Q: The target is a DUF2922 domain-containing protein from Coprothermobacter: MVTLNLSFKTDMDKTMVLRIPDPVMDLTTQQIQEAASAIVVTGVIKSEKLGKPVQLVDANYVERTATDMLP

The starting binder is a nanobody: QVQLQESGGGLVQPGGSLRLSCAASGRTVSDLPISWFRQAPGKEREFVAVAILFLGRIFYADSVQGRFTVSRDDAKNTVYLQMNSLKPEDTAVYYCAIYDLLSDGELYQYWGQGTQVTVSA

A model of the two together, with the target as the first chain:
Amino acid sequence: MVTLNLSFKTDMDKTMVLRIPDPVMDLTTQQIQEAASAIVVTGVIKSEKLGKPVQLVDANYVERTATDMLP
Amino acid sequence: QVQLQESGGGLVQPGGSLRLSCAASGRTVSDLPISWFRQAPGKEREFVAVAILFLGRIFYADSVQGRFTVSRDDAKNTVYLQMNSLKPEDTAVYYCAIYDLLSDGELYQYWGQGTQVTVSA
Repeated sequence: MVTLNLSFKTDMDKTMVLRIPDPVMDLTTQQIQEAASAIVVTGVIKSEKLGKPVQLVDANYVERTATDMLP
Repeated sequence: QVQLQESGGGLVQPGGSLRLSCAASGRTVSDLPISWFRQAPGKEREFVAVAILFLGRIFYADSVQGRFTVSRDDAKNTVYLQMNSLKPEDTAVYYCAIYDLLSDGELYQYWGQGTQVTVSA
């Protein structure tokens, strides 16, 4: 299982992470930056606890594997 | 260099439906984030939806969630906003916009001219 994690600095000087499951794996840096800018400009995502995203600070593909230990 | 043309607005009764179109030239619509905004008379422009199609994500404002749907026709280089269960408070001029990140890191927005949607009995 792979997710694309977009980490934003918020207007409250905190970190907000948007996790996108089953992402397209061949996104370019430019595409990711354009998506992040649209998220910031539109204000679509916000949190009372964390604030509004203002700047993308990291983007990672994260793979998680699970081993089934029970029959 | 990017040109946007909205169309499909009109007068419709409450509960009705309209489909707005945003035809683009100069860039392929699937390559960039595309948003819809609306502005009612005497009010500030408000967010309706943003489609980040290459990310597989579409975000909607809470006020339209479940009633409005974004789609595309790549052959026509056009993005659509399907508006169902329309209410008088949906009355506004609807705009589409594209966001392009320039090589120097500055964000540029291209706006269309708008199309009027009126929902009244």

How does it sit?

A: Numbered sequentially along each chain, binder P33 in CDR1 and Y99, L101 and L107 in CDR3 lie along the target's Q30–T42 helix. In CDR2, I52 and F54 also meet that helix, while L55 and R57 reach target I20 on a strand. Binder F59 and framework F47 cover the target loop at V44. Every structure and effect on binding here comes from computation rather than experiment.

Q: Say we begin with Y99→F + D100→S. Binder Y99 rests on target A38, V41 and T42, and D100 lies near target E34. Gain, loss, or no real change?

A: A predicted gain, so this becomes the parent that later steps build on. F99 keeps target A38 and V41. Target E34 now hydrogen-bonds to binder S100 and the L101 backbone, and forms a salt bridge with binder R27. Removing repulsion between two acids probably helps, though neither mutation is isolated.

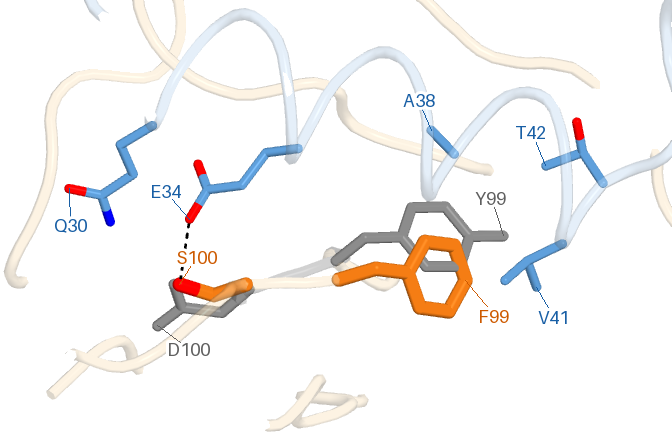
Y99→F + D100→S near target E34, A38 and V41, with old side chains gray, new ones orange and target residues blue. These views use one predicted model apiece and draw its polar contacts as dashes; the discussion ignores those that don't recur across predictions.

Q: What would you expect from S35→D + L55→F + F99→A? Binder S35 grazes target T42, L55 skims a hydrophobic patch including target L4, L6 and I20, and F99 covers target A38 and V41.

A: Expect much weaker binding. The variant has no reliable placement, so the lost ring at 99 is only one possible cause.

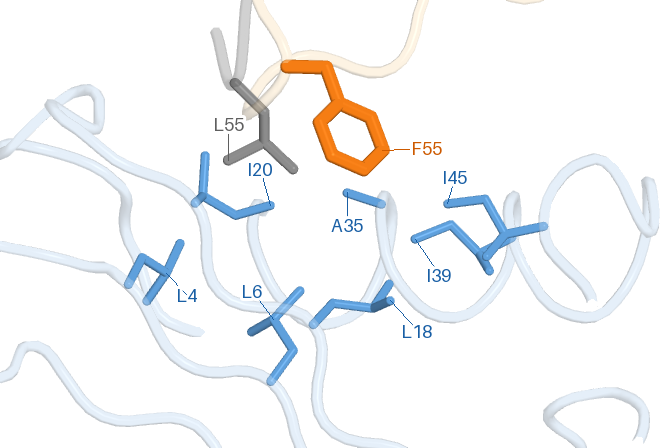
L55→F near target L4, L6 and I20.

Q: Binder I52 nestles against target A35 and I39. Does the I52→V variant hold on more tightly?

A: Seemingly not; its predicted grip loosens. The pose is uncertain, but valine is one carbon smaller and may underfill this hydrophobic spot.

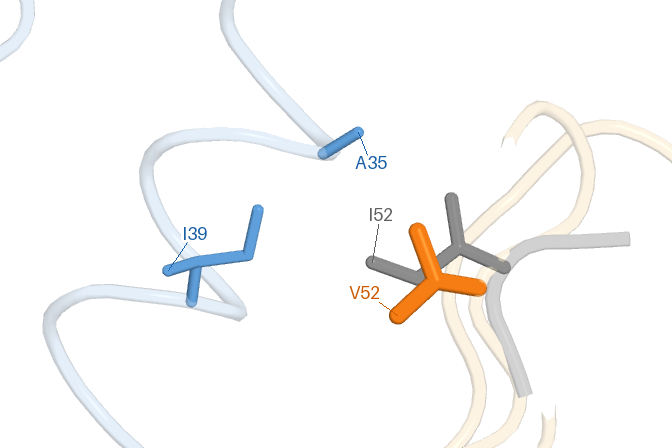
I52→V beside target A35 and I39.

Q: Say we introduce F59→P, where the ring lies against target V44 and I45. Gain, loss, or no real change?

A: A predicted loss, without a dependable pose. Proline removes the aromatic surface and constrains the backbone, and either could hurt.

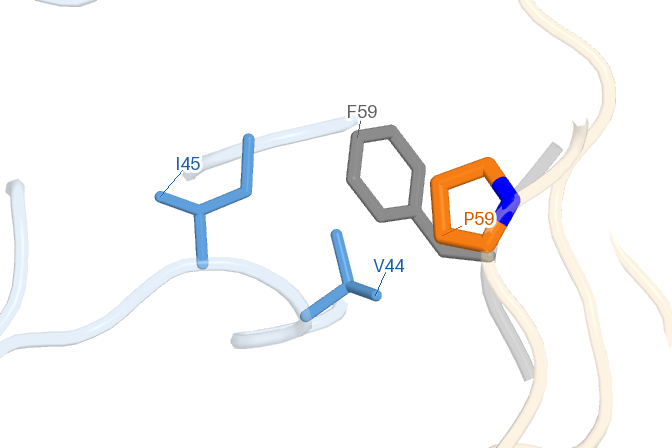
F59→P beside target V44 and I45.

Q: Binder Y108 makes no lasting target contact. What would you expect from Y108→V?

A: Expect roughly unchanged binding. Valine makes no steady contact either, which probably explains it. The parent stays as it is.

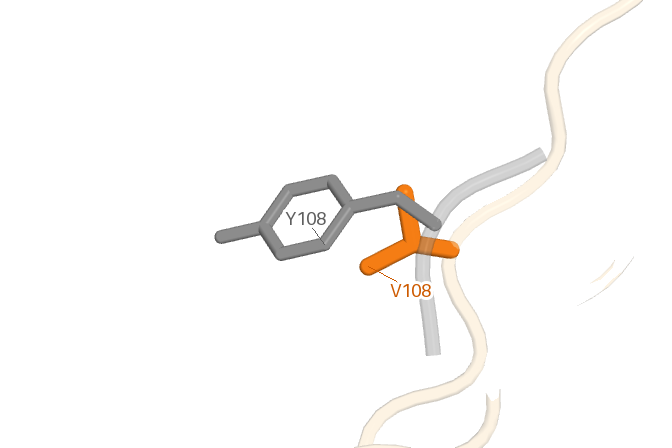
Y108→V, with no target residue close enough to show.

Q: Does D31→T + S100→A hold on more tightly? Binder D31 brushes target Q31, and S100 hydrogen-bonds to target E34.

A: Seemingly not; the modelled hold weakens. T31 keeps the same light touch, while A100 only grazes target E34. Losing the serine hydroxyl is the likelier cause, though the mutations come together.

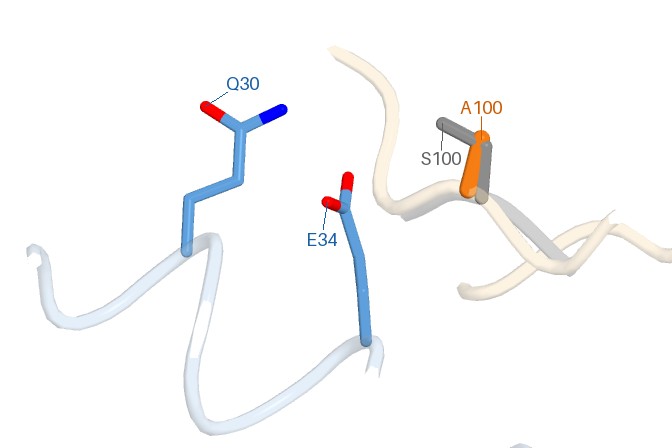
S100→A near target Q30 and E34.

Q: Say we make F54→W + S100→R + L101→Y. Binder F54 meets target L27, Q31 and A35, and S100 bonds to target E34. Binder L101 lies on target Q33 and E34, its backbone bonding to Q30 and E34. Gain, loss, or neither?

A: A computed loss. R100 forms a salt bridge with target E34, but W54 loses target A35, and Y101 keeps only target Q33. The new charge pair apparently cannot repay the lost packing and backbone bonds.

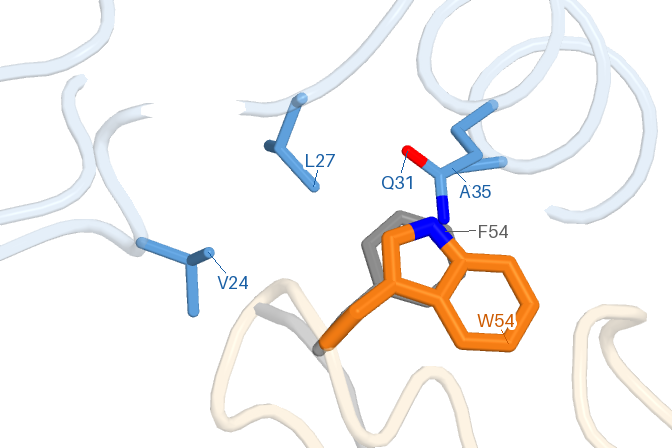
F54→W near target V24, L27, Q31 and A35.

Q: Binder R27 pairs with target E34. What should we expect from R27→Q?

A: Expect weaker binding, likely. No trustworthy pose emerges, but neutral glutamine cannot form a salt bridge, suggesting that the charge is useful.

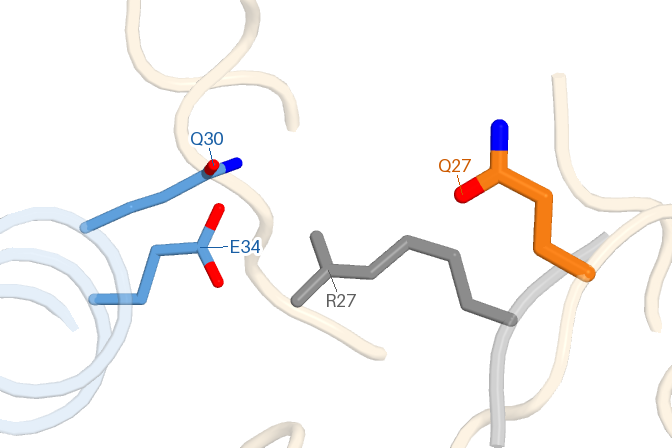
R27→Q, laid onto the parent's pose, near target Q30 and E34.

Q: Does R57→Q + L101→I grip more tightly? Binder R57 hydrogen-bonds to the backbone of target R19, and L101 engages target Q30, Q33 and E34.

A: Seemingly not; its predicted grip stays similar, and the parent is kept. Q57 settles against target I20, and I101 preserves leucine's contacts. Binder R27 loses its salt bridge while L55 gains packing on target A35, so these changes may offset each other.

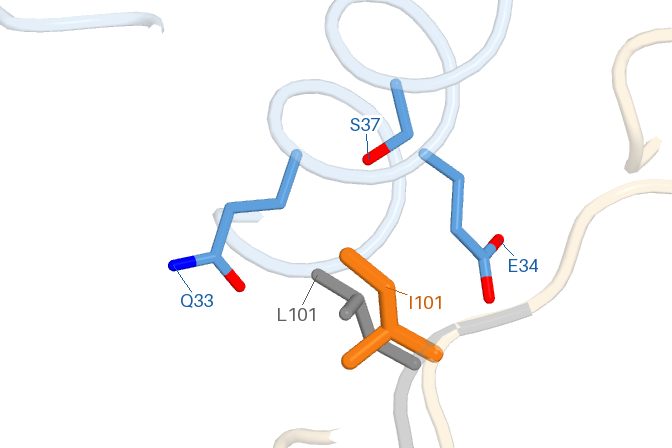
L101→I near target Q33, E34 and S37.

Q: Say we try D31→Y + S35→R + L55→F. These binder residues lightly touch target Q31, T42 and the patch around I20, respectively. Gain, loss, or no real change?

A: A predicted loss, with no clear pose. All three side chains grow, so crowding is plausible. L55→F now appears in two losing variants, but never alone.

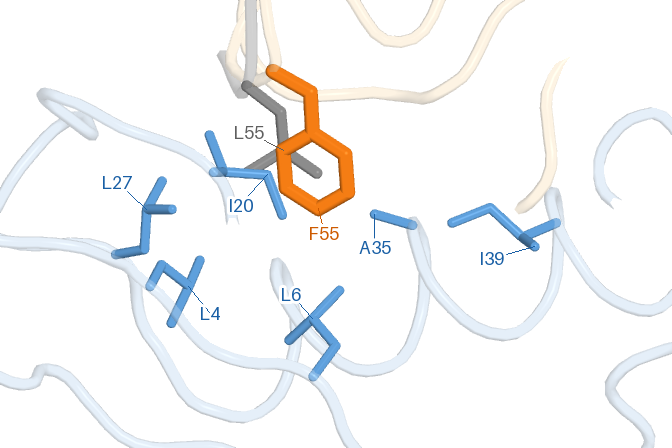
L55→F near target L4, L6, I20 and L27.

Q: Binder L32 only just reaches target E34. What would you expect from L32→V?

A: Expect much stronger binding, probably, and this becomes the parent. V32 still only grazes target E34, and binder V50 loses its contact with target V44, so the contacts don't explain the gain. An effect on CDR1's shape is one guess.

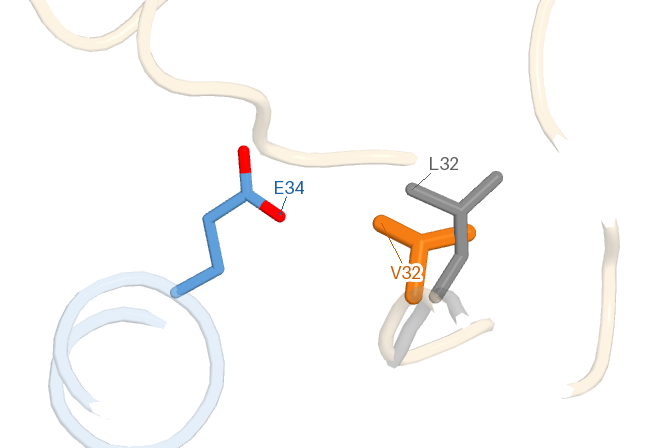
L32→V beside target E34.

Q: Does I52→L + R57→K + F99→Y hold on more tightly? In this parent, I52 meets target A35 and I39, R57 rests on target I20, and F99 on target V41.

A: Seemingly not; its computed grip loosens greatly. L52 keeps both partners and Y99 adds target A38, but K57 hardly reaches target I20, and binder L101 loses its backbone bond to target Q30. No single cause stands out; even conservative mutations may disturb a close fit.

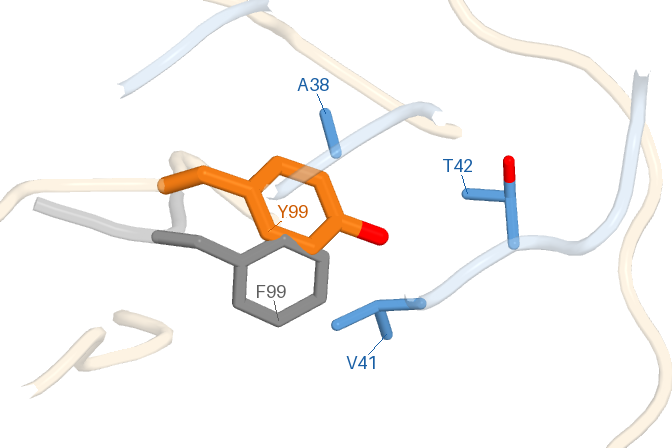
F99→Y near target A38, V41 and T42.

Q: Say we engineer P33→V + R57→H + L107→V. Binder P33 sits on target E34 and A38, R57 on target I20, and L107 on target S37. Gain, loss, or little change?

A: A large predicted loss. V33 shifts to target A35 and A38, H57 merely brushes target I20, and V107 spreads over target Q33, E34 and S37. Binder L101 again loses its bond to target Q30. Proline's rigidity or the packing at 57 may matter more than the added contacts.

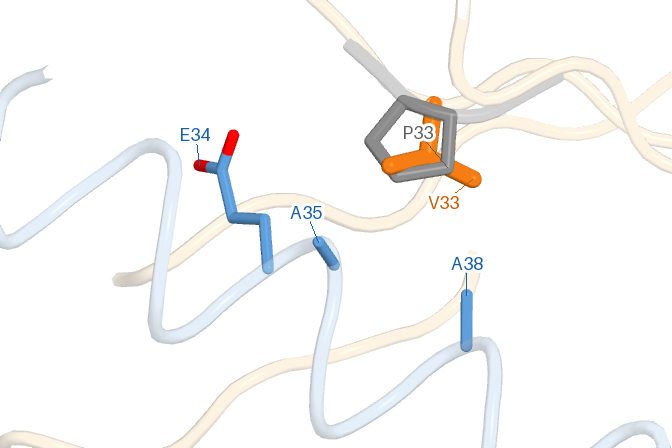
P33→V near target E34, A35 and A38.

Q: What would you expect from I52→W + S100→H? Binder I52 contacts target A35 and I39, while S100 bonds to target E34.

A: Expect far weaker binding. W52 meets target A38, I39 and I45, H100 touches target E34 without a hydrogen bond, and binder L101 trades its backbone bonds for one to target S37. The bulkier residues may push the binder out of register along the helix.

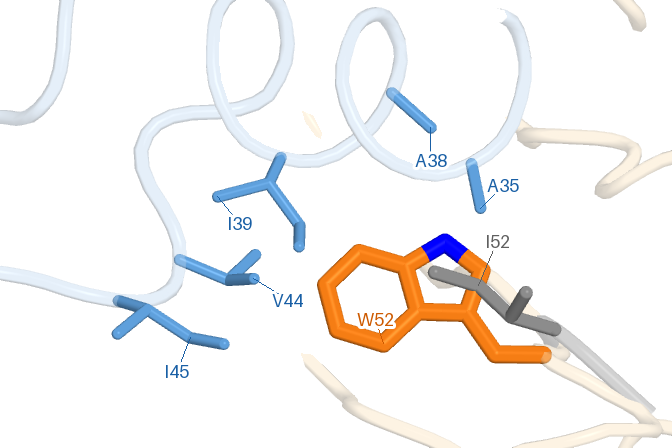
I52→W near target A35, A38, I39 and I45.

Q: Does R57→L + L107→N + Y108→V hold on more tightly? Binder R57 leans on target I20 and L107 on target S37, while Y108 has no steady partner.

A: Seemingly yes; predicted binding improves, making this the parent. L57 and N107 keep those partners, and V108 still has none. Binder F99 gains target T42, although L101 loses its bond to target Q30, so that bond looks dispensable. Leucine may suit hydrophobic target I20 better than arginine does, but the credit belongs to the set, even though Y108→V alone changes little in an earlier parent.

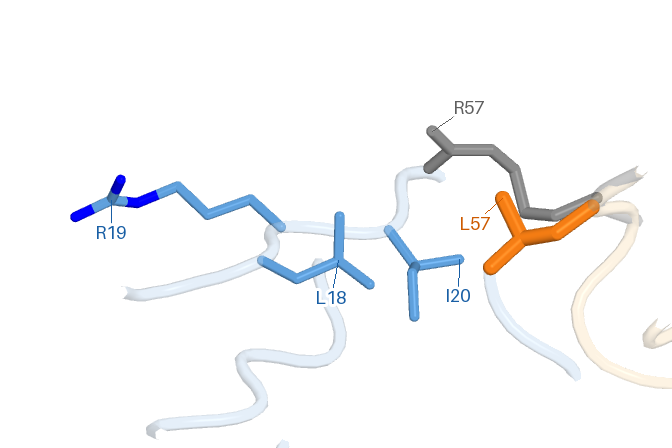
R57→L near target L18, R19 and I20.

Q: Say we apply S35→G + I52→V + F99→L. Binder S35 grazes target T42, I52 meets target A35 and I39, and F99 spans target A38, V41 and T42. Gain, loss, or no real change?

A: A large computed loss. G35 has no steady contact, V52 keeps only target A35, and L99 only target A38. Binder L57 and N107 lose their packing, and L101 its bond to target E34. Shrinking several central side chains probably leaves the helix poorly covered.

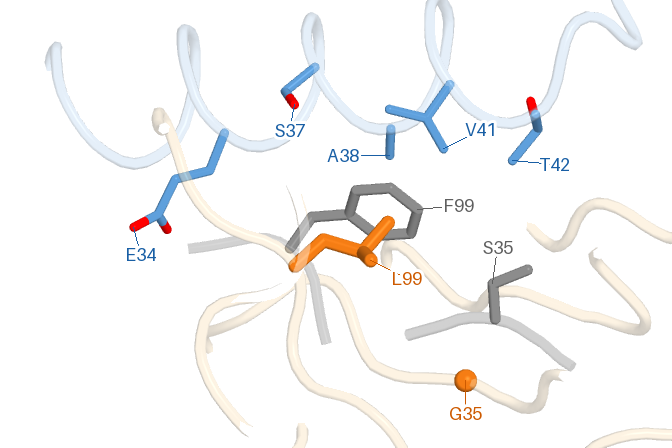
F99→L + S35→G near target A38, V41 and T42.

Q: Which design comes out best overall?

A: The one carrying L32→V + R57→L + Y99→F + D100→S + L107→N + Y108→V. It is predicted to bind far better than the start, with a confidently modelled interface.

Its sequence is: QVQLQESGGGLVQPGGSLRLSCAASGRTVSDVPISWFRQAPGKEREFVAVAILFLGLIFYADSVQGRFTVSRDDAKNTVYLQMNSLKPEDTAVYYCAIFSLLSDGENVQYWGQGTQVTVSA

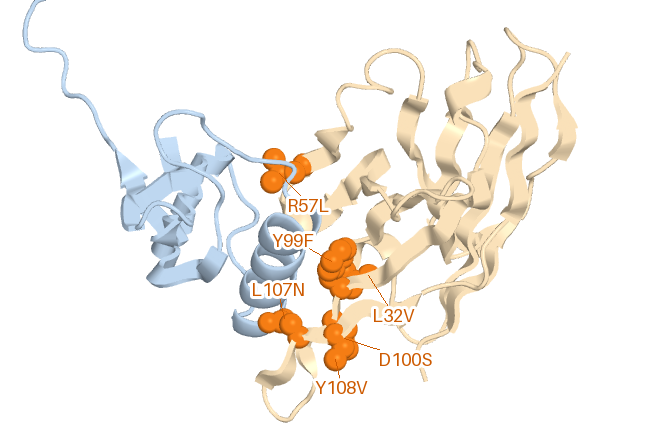
The final complex, with the target pale blue, the binder pale orange and mutated side chains as orange spheres.

Q: What does this target want from a binder?

A: The predictions favor closely fitted hydrophobic cover of the helix: binder P33 on target E34 and A38, I52 on target A35 and I39, F54 on target Q31 and A35, and F99 on target A38, V41 and T42. On either side, binder F47 and F59 give aromatic cover around target V44, and L55 and L57 meet target I20.

Around target E34, they favor a positive charge at binder 27, a small hydrogen-bond donor at 100, and a backbone bond from 101. They also strongly favor valine over leucine at binder 32, for reasons the contacts leave open.

They argue against shortening binder I52, neutralizing R27 or putting proline at 59. Less certainly, because those mutations come in groups, they disfavor an acid or a bulky residue at binder 100, a larger residue at 52, and losing the ring at 99.